# Antibody Fv variants against an FMN-dependent dehydrogenase

The target is an FMN-dependent dehydrogenase from Actinomycetes: MPSYRTVMTITTVVPGRRPEEVEHRARSVAHLEAWDIAIVSAQPRVTARFTASDEEEARAIHERILRAVTEVADVPRSRLAAVIGGRSRYLTPWASRDS

The starting Fv, numbered sequentially along each chain: VH: EVQLVQSGAEVKKPGSSVKVSCKASGGNFSIQSLSWVRQAPGQGLEWMGGIVSVFDRINYAQKFQGRVTITADESTSTAYMELSSLRSEDTAVYYCARLDFNDEGDISWGQGTLVTVSS VL: NFMLTQPHSVSESPGKTVTISCTRSSGNIRSYDVYWYQQRPGSAPTTVIYRNSNRPSGVPDRFSGSIDSSSNSASLTISGLKTEDEADYYCQSFDDSTSSWVFGGGTKLTVL

This is the structural model for those sequences.
């Protein structure tokens, strides 16, 4: 099955929650192949990797992950990507929660 | 509008330490991503290190590894930089710079803190 | 692990256009965001360009930033130069291997 990535900027965790709960919340609504945290250009980039049969299913999974994560953390920006040849091909523009 | 207010100027002797604070004001602001940058008299900007507070990810420039400690207190929206084993070449203006994830990555600068190291 | 090289100084007349270059010595300039800062003597830096080409609120649109992949460089362009633009300008980008910031050496802009 094709692989996809939900790419998020995660800035703060809801008061009283721990950073580890963010991954747990995402895994409660989707089967994740990987959960990676990196610092890219001084910004926290979190990548949730999953498989889906097509783009329609990938968008549905992406939205479930975002909803679950935003219950416990602040996510000002997010993006969906397909994995092609080990690289990200973005399927959506960056989506902002606030501006 | 975010304002970064730094602690006042300091005069230090060689071999001592200095701790500079940087408070985000003008609301309930998270530290988010905050770096420390210094500038010696007549010189350019030099990155010392930074913190991404949500995951407690701290990185130091190799030059300062072992002498610099960066911390943050989200309850007071304040970041700190402590530089130890001070030398005369550490005389500089020390700035904090905050990258705001909610403002598409714009960077705000503190007013600077002069640290003078003299024997 | 890399350097950002800027000309030491540039000058131009009021009303004209100046371009300040920022060349990355290794790795792809497009890999990480480029920032530009203005610093007047005795003052803190202020951001004039963030993430390659974006202007903070209050920065005039005569300031623009661009990326040229073929020369592995970024540029700050200031059109309609005013005497108040006389300042030092720094570019800055990121080193992915150490999650660190890298500044260019700075360019002194003189408006004659």
């Amino acid at each position: 099955m094709p692989s996809y990535r939900t790419v998020m900027t995660i800035t703060t965790v809801v008061p009283g929650r721990r950073p580890e709960e963010v991954e747990h919340r995402a895994r409660s609504v989707a089967h994740l192949e990987a959960w990676d945290i990196a610092i890219v250009s001084a910004q926290p980039r979190v990548t949730a990797r999953f498989t889906a049969s097509d783009e329609e299913e990938a968008r549905a999974i992406h939205e479930r992950i975002l909803r679950a994560v935003t219950e416990v953390a602040d996510v000002p920006r997010s993006r969906l990507a397909a994995v092609i040849g080990g690289r990200s091909r973005y399927l959506t523009p960056w989506a902002s929660r606030d501006s | 509008e975010v304002q970064l207010v730094q602690s006042g100027a300091e005069v230090k002797k060689p071999g001592s330490s200095v701790k500079v604070s940087c408070k985000a004001s003008g609301g309930n602001f998270s530290i988010q991503s905050l770096s420390w940058v210094r500038q010696a008299p007549g010189q350019g900007l030099e990155w010392m290190g930074g913190i991404v507070s949500v995951f407690d990810r701290i990185n130091y420039a190799q030059k300062f590894q072992g002498r610099v400690t960066i911390t943050a207190d989200e309850s007071t929206s304040t970041a700190y930089m402590e530089l130890s084993s001070l030398r005369s070449e550490d005389t500089a203006v020390y700035y904090c710079a905050r990258l705001d994830f909610n403002d598409e990555g714009d960077i705000s600068w503190g007013q600077g803190t002069l640290v003078t190291v003299s024997s | 692990n890399f350097m950002l090289t800027q000309p030491h100084s540039v000058s131009e007349s009021p009303g004209k256009t100046v371009t300040i270059s920022c060349t990355r010595s290794s790795g792809n300039i497009r890999s990480y965001d480029v920032y530009w800062y203005q610093q007047r003597p005795g003052s803190a830096p202020t951001t004039v360009i963030y993430r390659n080409s974006n202007r903070p609120s209050g920065v005039p649109d005569r300031f623009s930033g661009s990326i040229d992949s073929s020369s592995n460089s970024a540029s700050l362009t200031i059109s309609g130069l005013k005497t108040e633009d006389e300042a030092d300008y720094y570019c800055q980008s990121f080193d992915d291997s150490t999650s660190s910031w890298v500044f260019g050496g700075g360019t002194k802009l003189t408006v004659l």

All structures and outcomes here are computed predictions of the binding interface, not measurements.

Trial 1. Changing light-chain aspartate 96 to asparagine, in CDR-L3, is computed to be unfavorable. Asp96 has no stable contact with the target, yet removing its charge leaves no reliably modelled complex. The contacts do not explain why.

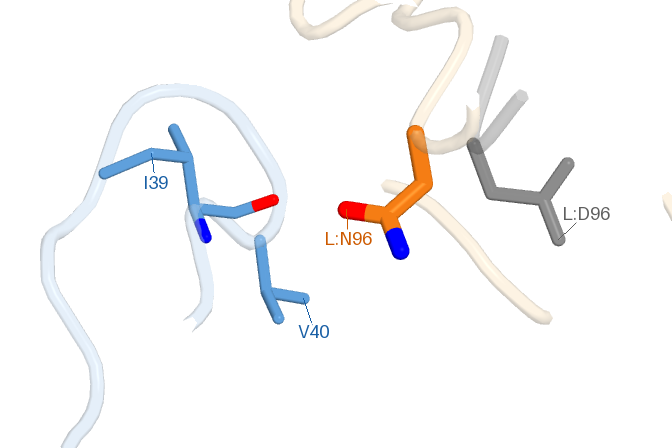
Light-chain aspartate 96 (gray) to asparagine (orange), with target Ile39 and Val40 in blue. Dashes in these pictures mark polar contacts in a single prediction; the discussion ignores those that don't recur across predictions.

Trial 2. Heavy-chain serine 33 to isoleucine, in CDR-H1, gives a poorer predicted binder. Ser33 hydrogen-bonds to the backbone of target Ala42, whereas the variant cannot be placed with confidence. Isoleucine lacks the hydroxyl and may also crowd that backbone.

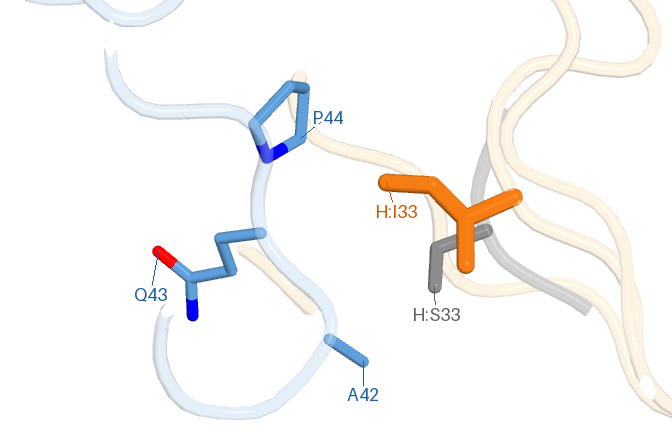
Heavy-chain serine 33 to isoleucine, with target Ala42, Gln43 and Pro44.

Trial 3. Heavy-chain leucine 99 to tryptophan, in CDR-H3, is predicted to be very harmful. Leu99 rests against target Gln43, and with tryptophan no convincing binding mode emerges. The indole is probably too large for the space.

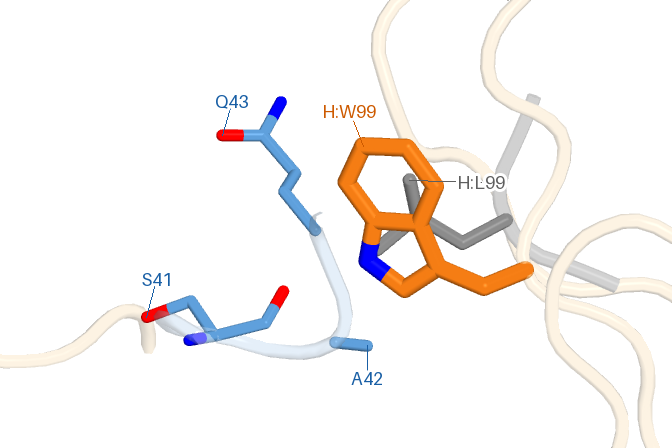
Heavy-chain leucine 99 to tryptophan, with target Ser41, Ala42 and Gln43.

Trial 4. With heavy-chain phenylalanine 101 changed to arginine, in CDR-H3, the Fv is less likely to bind, by the model. The ring lies against target Thr9, Thr11, Gln43 and Pro44, while the variant's placement is uncertain. A flexible, charged side chain seems ill suited to this uncharged patch.

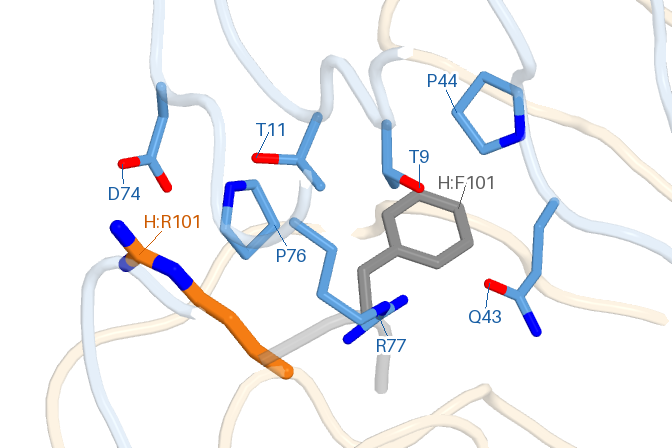
Heavy-chain phenylalanine 101 to arginine, overlaid on the parent's pose, with target Thr9, Thr11, Gln43 and Pro44.

Trial 5. Heavy-chain phenylalanine 101 to glutamine is also computed to be unfavorable, and again the complex is poorly defined. Glutamine is neutral, so charge cannot account for both results. The patch around target Pro44 more likely prefers a nonpolar partner.

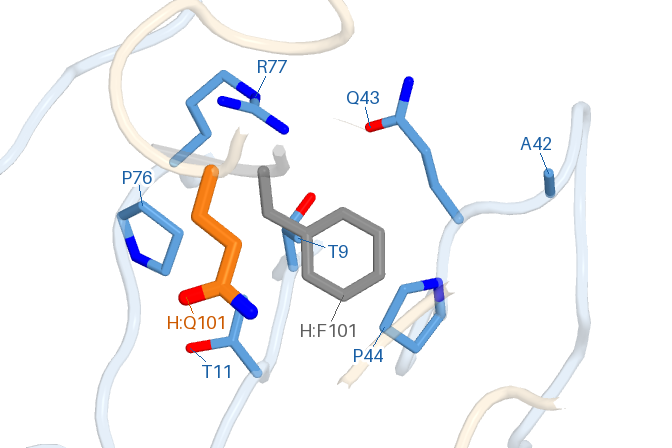
Heavy-chain phenylalanine 101 to glutamine, overlaid on the parent's pose, with target Thr9, Thr11, Gln43 and Pro44.

Trial 6. Heavy-chain glycine 105 to aspartate, in CDR-H3, is predicted to be harmless but no improvement. Glycine only grazes target Gln43; aspartate hydrogen-bonds to it and forms a salt bridge with target Arg77. Heavy-chain Asn102 also gains a hydrogen bond to target Arg97, while light-chain Asp33 loses its backbone hydrogen bond to target Ser41. That loss and the cost of desolvating a carboxylate may cancel the gains. The starting design remains the parent.

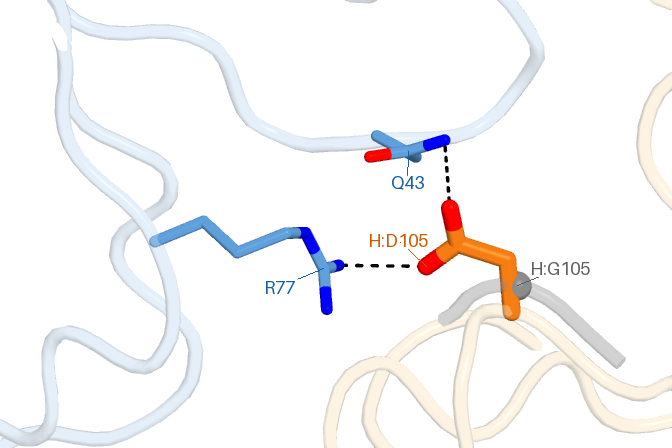
Heavy-chain glycine 105 to aspartate, with target Gln43 and Arg77.

Trial 7. Light-chain phenylalanine 94 to asparagine, in CDR-L3, yields a poorer predicted binder. Phe94 covers target Ser41 and Ala42, and without it the model finds no dependable pose. A small polar amide probably cannot replace the ring's broad surface against this loop.

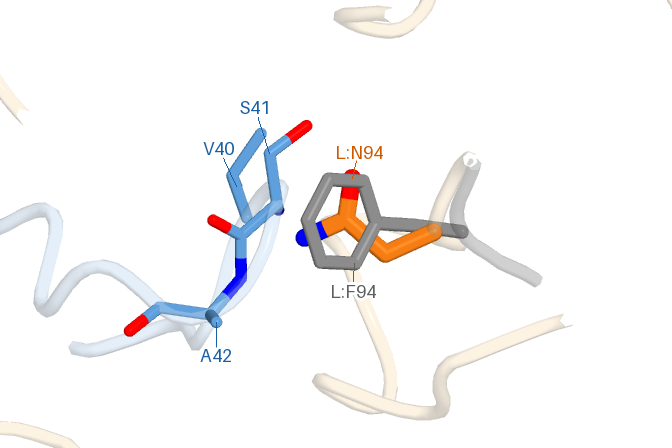
Light-chain phenylalanine 94 to asparagine, overlaid on the parent's pose, with target Val40, Ser41 and Ala42.

Trial 8. Light-chain tyrosine 32 to valine, in CDR-L1, is predicted to be helpful. Tyrosine packs against target Val40 and Ser41, whereas valine merely brushes Ser41. Meanwhile, heavy-chain Gln32 gains contact with target Thr11. Reduced local contact does not itself explain the benefit, but the smaller side chain may let the Fv settle differently. This variant becomes the parent.

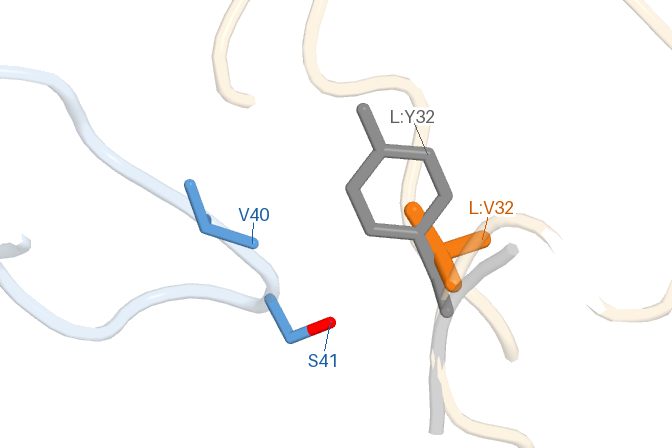
Light-chain tyrosine 32 to valine, with target Val40 and Ser41.

Trial 9. Heavy-chain serine 30 to tyrosine, in CDR-H1, combined with light-chain aspartate 96 to asparagine and serine 99 to alanine, in CDR-L3, gives a better predicted binder. Both serines only skim the target; now heavy-chain Tyr30 packs against target Thr12, and light-chain Ala99 against target Ile39. Light-chain Asn96 keeps the contacts that aspartate makes in this parent, lying against target Val40 and hydrogen-bonding to the backbone of target Ser41. Heavy-chain Arg57 gains packing with target Ile37 as heavy-chain Gln32 loses it with target Thr11. Added nonpolar contact is a plausible cause, though no single edit can be credited. All three carry forward.

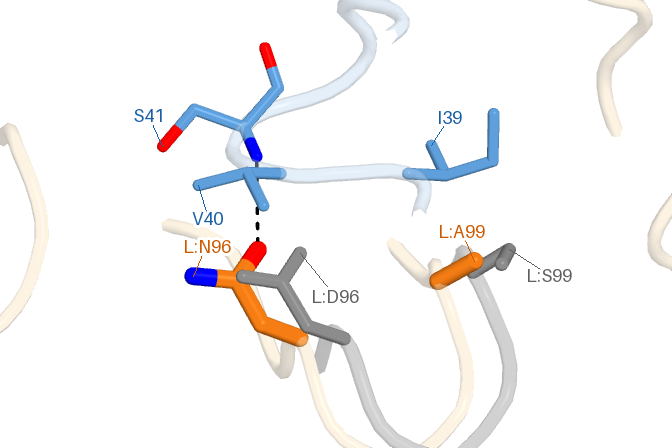
Light-chain aspartate 96 to asparagine and serine 99 to alanine, with target Ile39, Val40 and Ser41.

Trial 10. Heavy-chain phenylalanine 101 to leucine is computed to be favorable. Leucine gives up target Thr9 but retains the packing against target Thr11, Gln43 and Pro44 and the backbone hydrogen bond to target Arg77. Taken with arginine and glutamine, this suggests that the site needs a hydrophobic group, not necessarily a ring. Leu101 joins the parent.

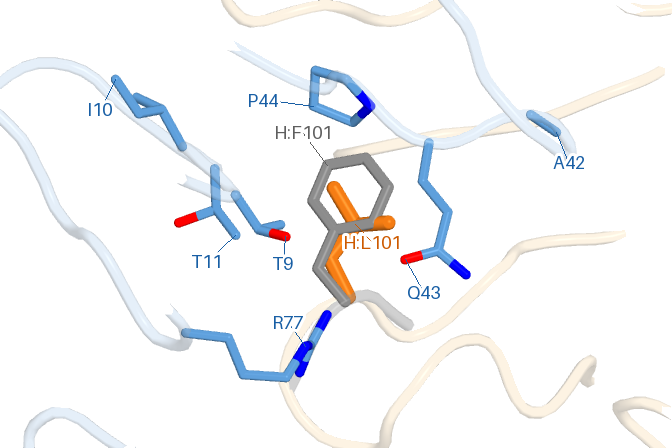
Heavy-chain phenylalanine 101 to leucine, with target Thr9, Thr11, Gln43, Pro44 and Arg77.

Trial 11. Three heavy-chain edits, serine 33 to alanine, asparagine 102 to serine and isoleucine 107 to phenylalanine, make the Fv far less likely to bind, by the model. In the parent, Ser33 hydrogen-bonds to the backbone of target Ala42 and Asn102 to target Arg97, while Ile107, further along CDR-H3, makes no consistent contact. The variant has no trustworthy pose. Lost hydrogen bonds or added bulk could be responsible, but the effects cannot be separated.

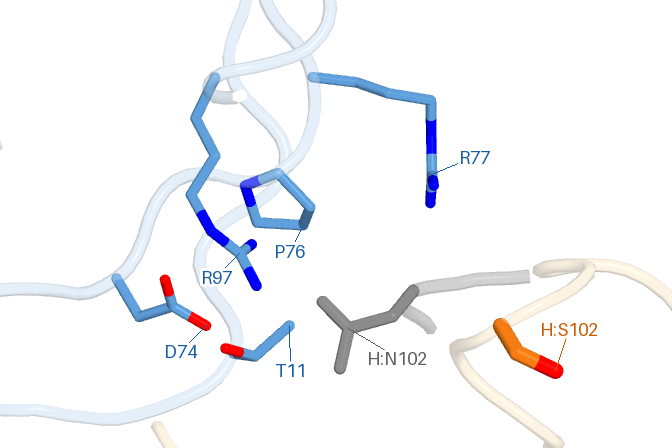
Heavy-chain asparagine 102 to serine, overlaid on the parent's pose, with target Pro76, Arg77 and Arg97.

Trial 12. Heavy-chain glutamine 32 to serine, in CDR-H1, is computed to be strongly unfavorable. Glutamine touches target Thr11 only lightly, and serine has no lasting contact. So small a difference does not explain the outcome; glutamine may help shape its own loop.

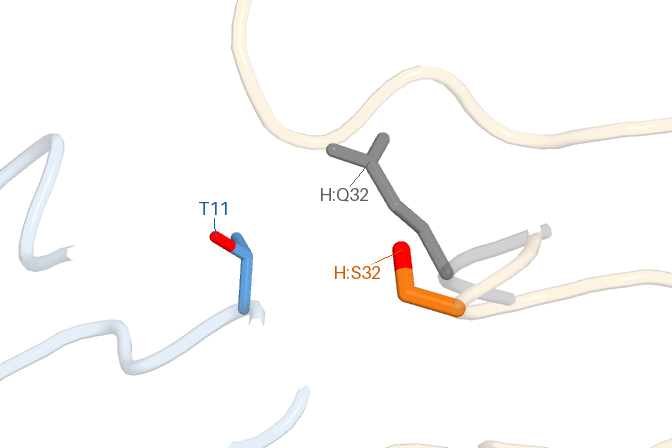
Heavy-chain glutamine 32 to serine, with target Thr11.

Trial 13. Heavy-chain leucine 101 to histidine and asparagine 102 to serine, together with light-chain asparagine 96 to aspartate, give a much poorer predicted binder. Heavy-chain His101 meets target Thr9, Gln43 and Pro44 but loses target Thr11 and the backbone hydrogen bond to target Arg77. Heavy-chain Ser102 lacks the bond to target Arg97, while light-chain position 96 keeps its contacts. Elsewhere, heavy-chain Arg57 and Glu104 lose their hold on target Ile37 and Arg77, respectively, and light-chain Arg51 brings a like charge near that arginine. These changes apparently outweigh renewed contacts between light-chain Asp33 and target Ser41, though no one edit can be blamed.

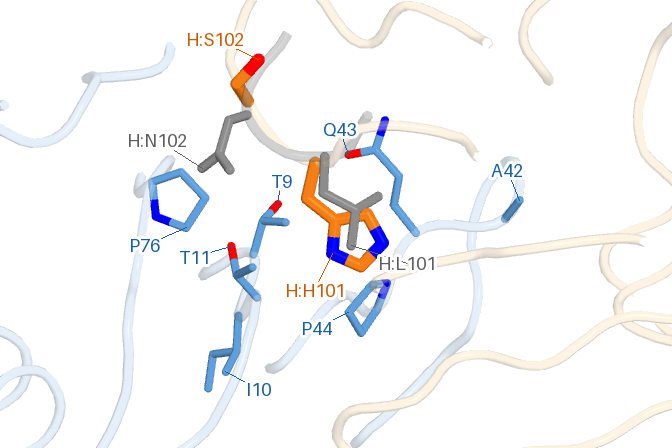
Heavy-chain leucine 101 to histidine and asparagine 102 to serine, with target Thr9, Thr11, Gln43, Pro44 and Pro76.

Trial 14. Heavy-chain valine 54 to proline, in CDR-H2, with light-chain tyrosine 35 to valine and asparagine 96 to aspartate, is predicted to be harmful. Heavy-chain Val54 spans target Ile10, Thr11 and Thr12, but proline reaches only Thr11. On the light chain, position 35 has no stable target contact either way, position 96 keeps its contacts, and Asp33 again engages target Ser41. Proline's smaller footprint may matter, although the trial does not isolate it.

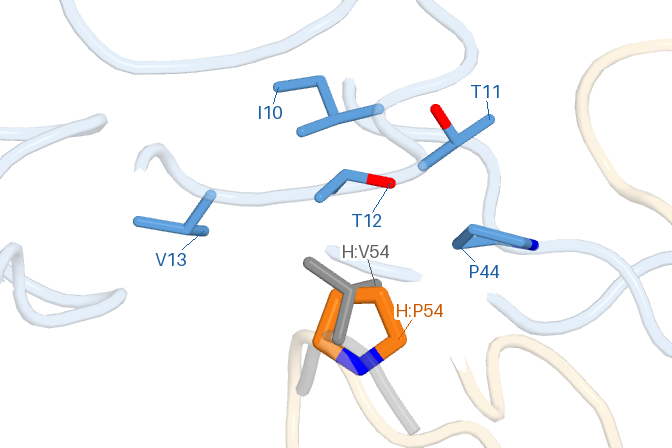
Heavy-chain valine 54 to proline, with target Ile10, Thr11 and Thr12.

Trial 15. Light-chain phenylalanine 94 to valine is computed to be highly unfavorable. The ring that covers target Ser41 and Ala42 is gone, and the Fv's position becomes uncertain. Since both valine and asparagine fall short, the ring's size and shape probably matter beyond hydrophobicity alone.

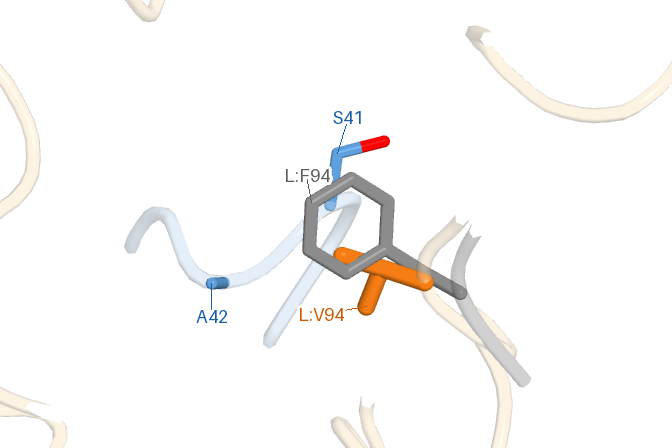
Light-chain phenylalanine 94 to valine, overlaid on the parent's pose, with target Ser41 and Ala42.

Trial 16. Changing light-chain aspartate 33 to serine, in CDR-L1, leaves the Fv much less likely to bind, by the model. Asp33 makes only glancing contact with target Ser41 in the parent, yet the variant cannot be reliably placed. Direct contacts do not account for this sensitivity.

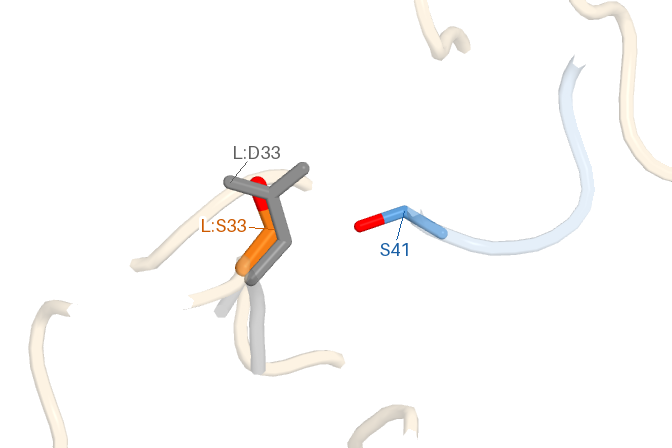
Light-chain aspartate 33 to serine, overlaid on the parent's pose, with target Ser41.

Trial 17. Light-chain phenylalanine 94 to methionine, alanine 99 to serine and tryptophan 101 to isoleucine, all in CDR-L3, are together predicted to be very harmful. In the parent, Phe94 covers target Ser41 and Ala42, Ala99 meets target Ile39, and Trp101 grazes target Ala42. The variant gives no well-defined complex. Loss of Phe94 would fit the earlier trials, but the other edits may contribute.

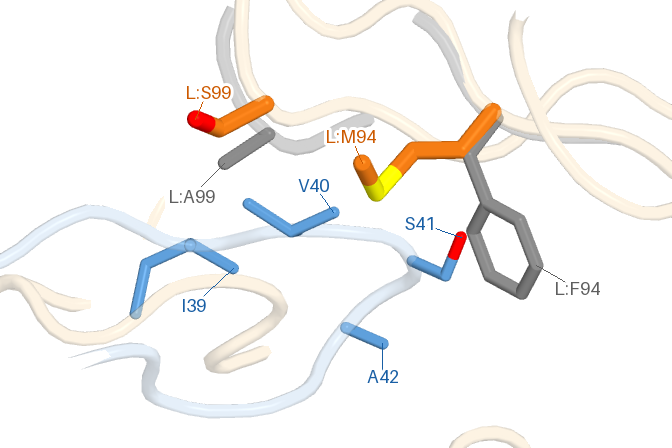
Light-chain phenylalanine 94 to methionine and alanine 99 to serine, overlaid on the parent's pose, with target Ile39 through Ala42.

The best design overall comes from trial 10 and is a far better predicted binder than the start. It carries heavy-chain Tyr30 and Leu101 and light-chain Val32, Asn96 and Ala99, and its interface is modelled with confidence.

Its sequence: VH: EVQLVQSGAEVKKPGSSVKVSCKASGGNFYIQSLSWVRQAPGQGLEWMGGIVSVFDRINYAQKFQGRVTITADESTSTAYMELSSLRSEDTAVYYCARLDLNDEGDISWGQGTLVTVSS VL: NFMLTQPHSVSESPGKTVTISCTRSSGNIRSVDVYWYQQRPGSAPTTVIYRNSNRPSGVPDRFSGSIDSSSNSASLTISGLKTEDEADYYCQSFDNSTASWVFGGGTKLTVL

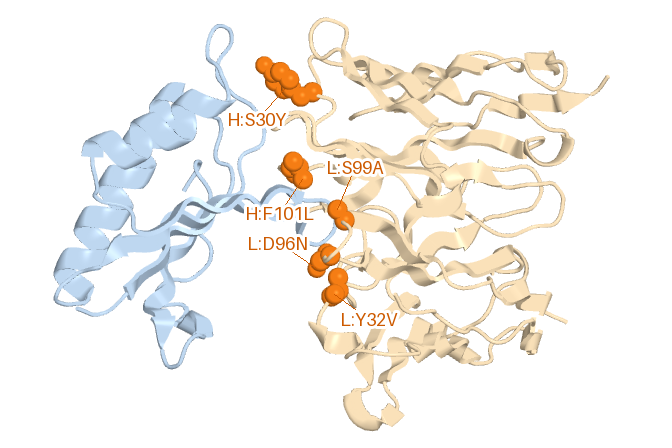
The final complex, with the target pale blue, the binder pale orange and side chains that differ from the start as orange spheres.

The predictions favor a binder that encloses the target from Ile39 to Pro44. On the heavy chain, this means a small hydrogen-bonding serine at 33 and medium-sized hydrophobic side chains at 99 and 101. On the light chain, it means an aromatic ring at 94 and a compact valine at 32. Heavy-chain Tyr30 and light-chain Asn96 and Ala99 are favored as a group. Heavy-chain Val52, Val54 and Phe55 add nonpolar contact extending to target Ile10 through Thr12, while heavy-chain Arg57 and Asn102 hydrogen-bond to the target's Ile37 backbone and Arg97.

The predictions disfavor extra bulk at heavy-chain 33 or 99, polar or charged groups at heavy-chain 101, and removal of the ring at light-chain 94. They also argue against shortening heavy-chain Gln32 or light-chain Asp33 to serine, however little those residues touch the target.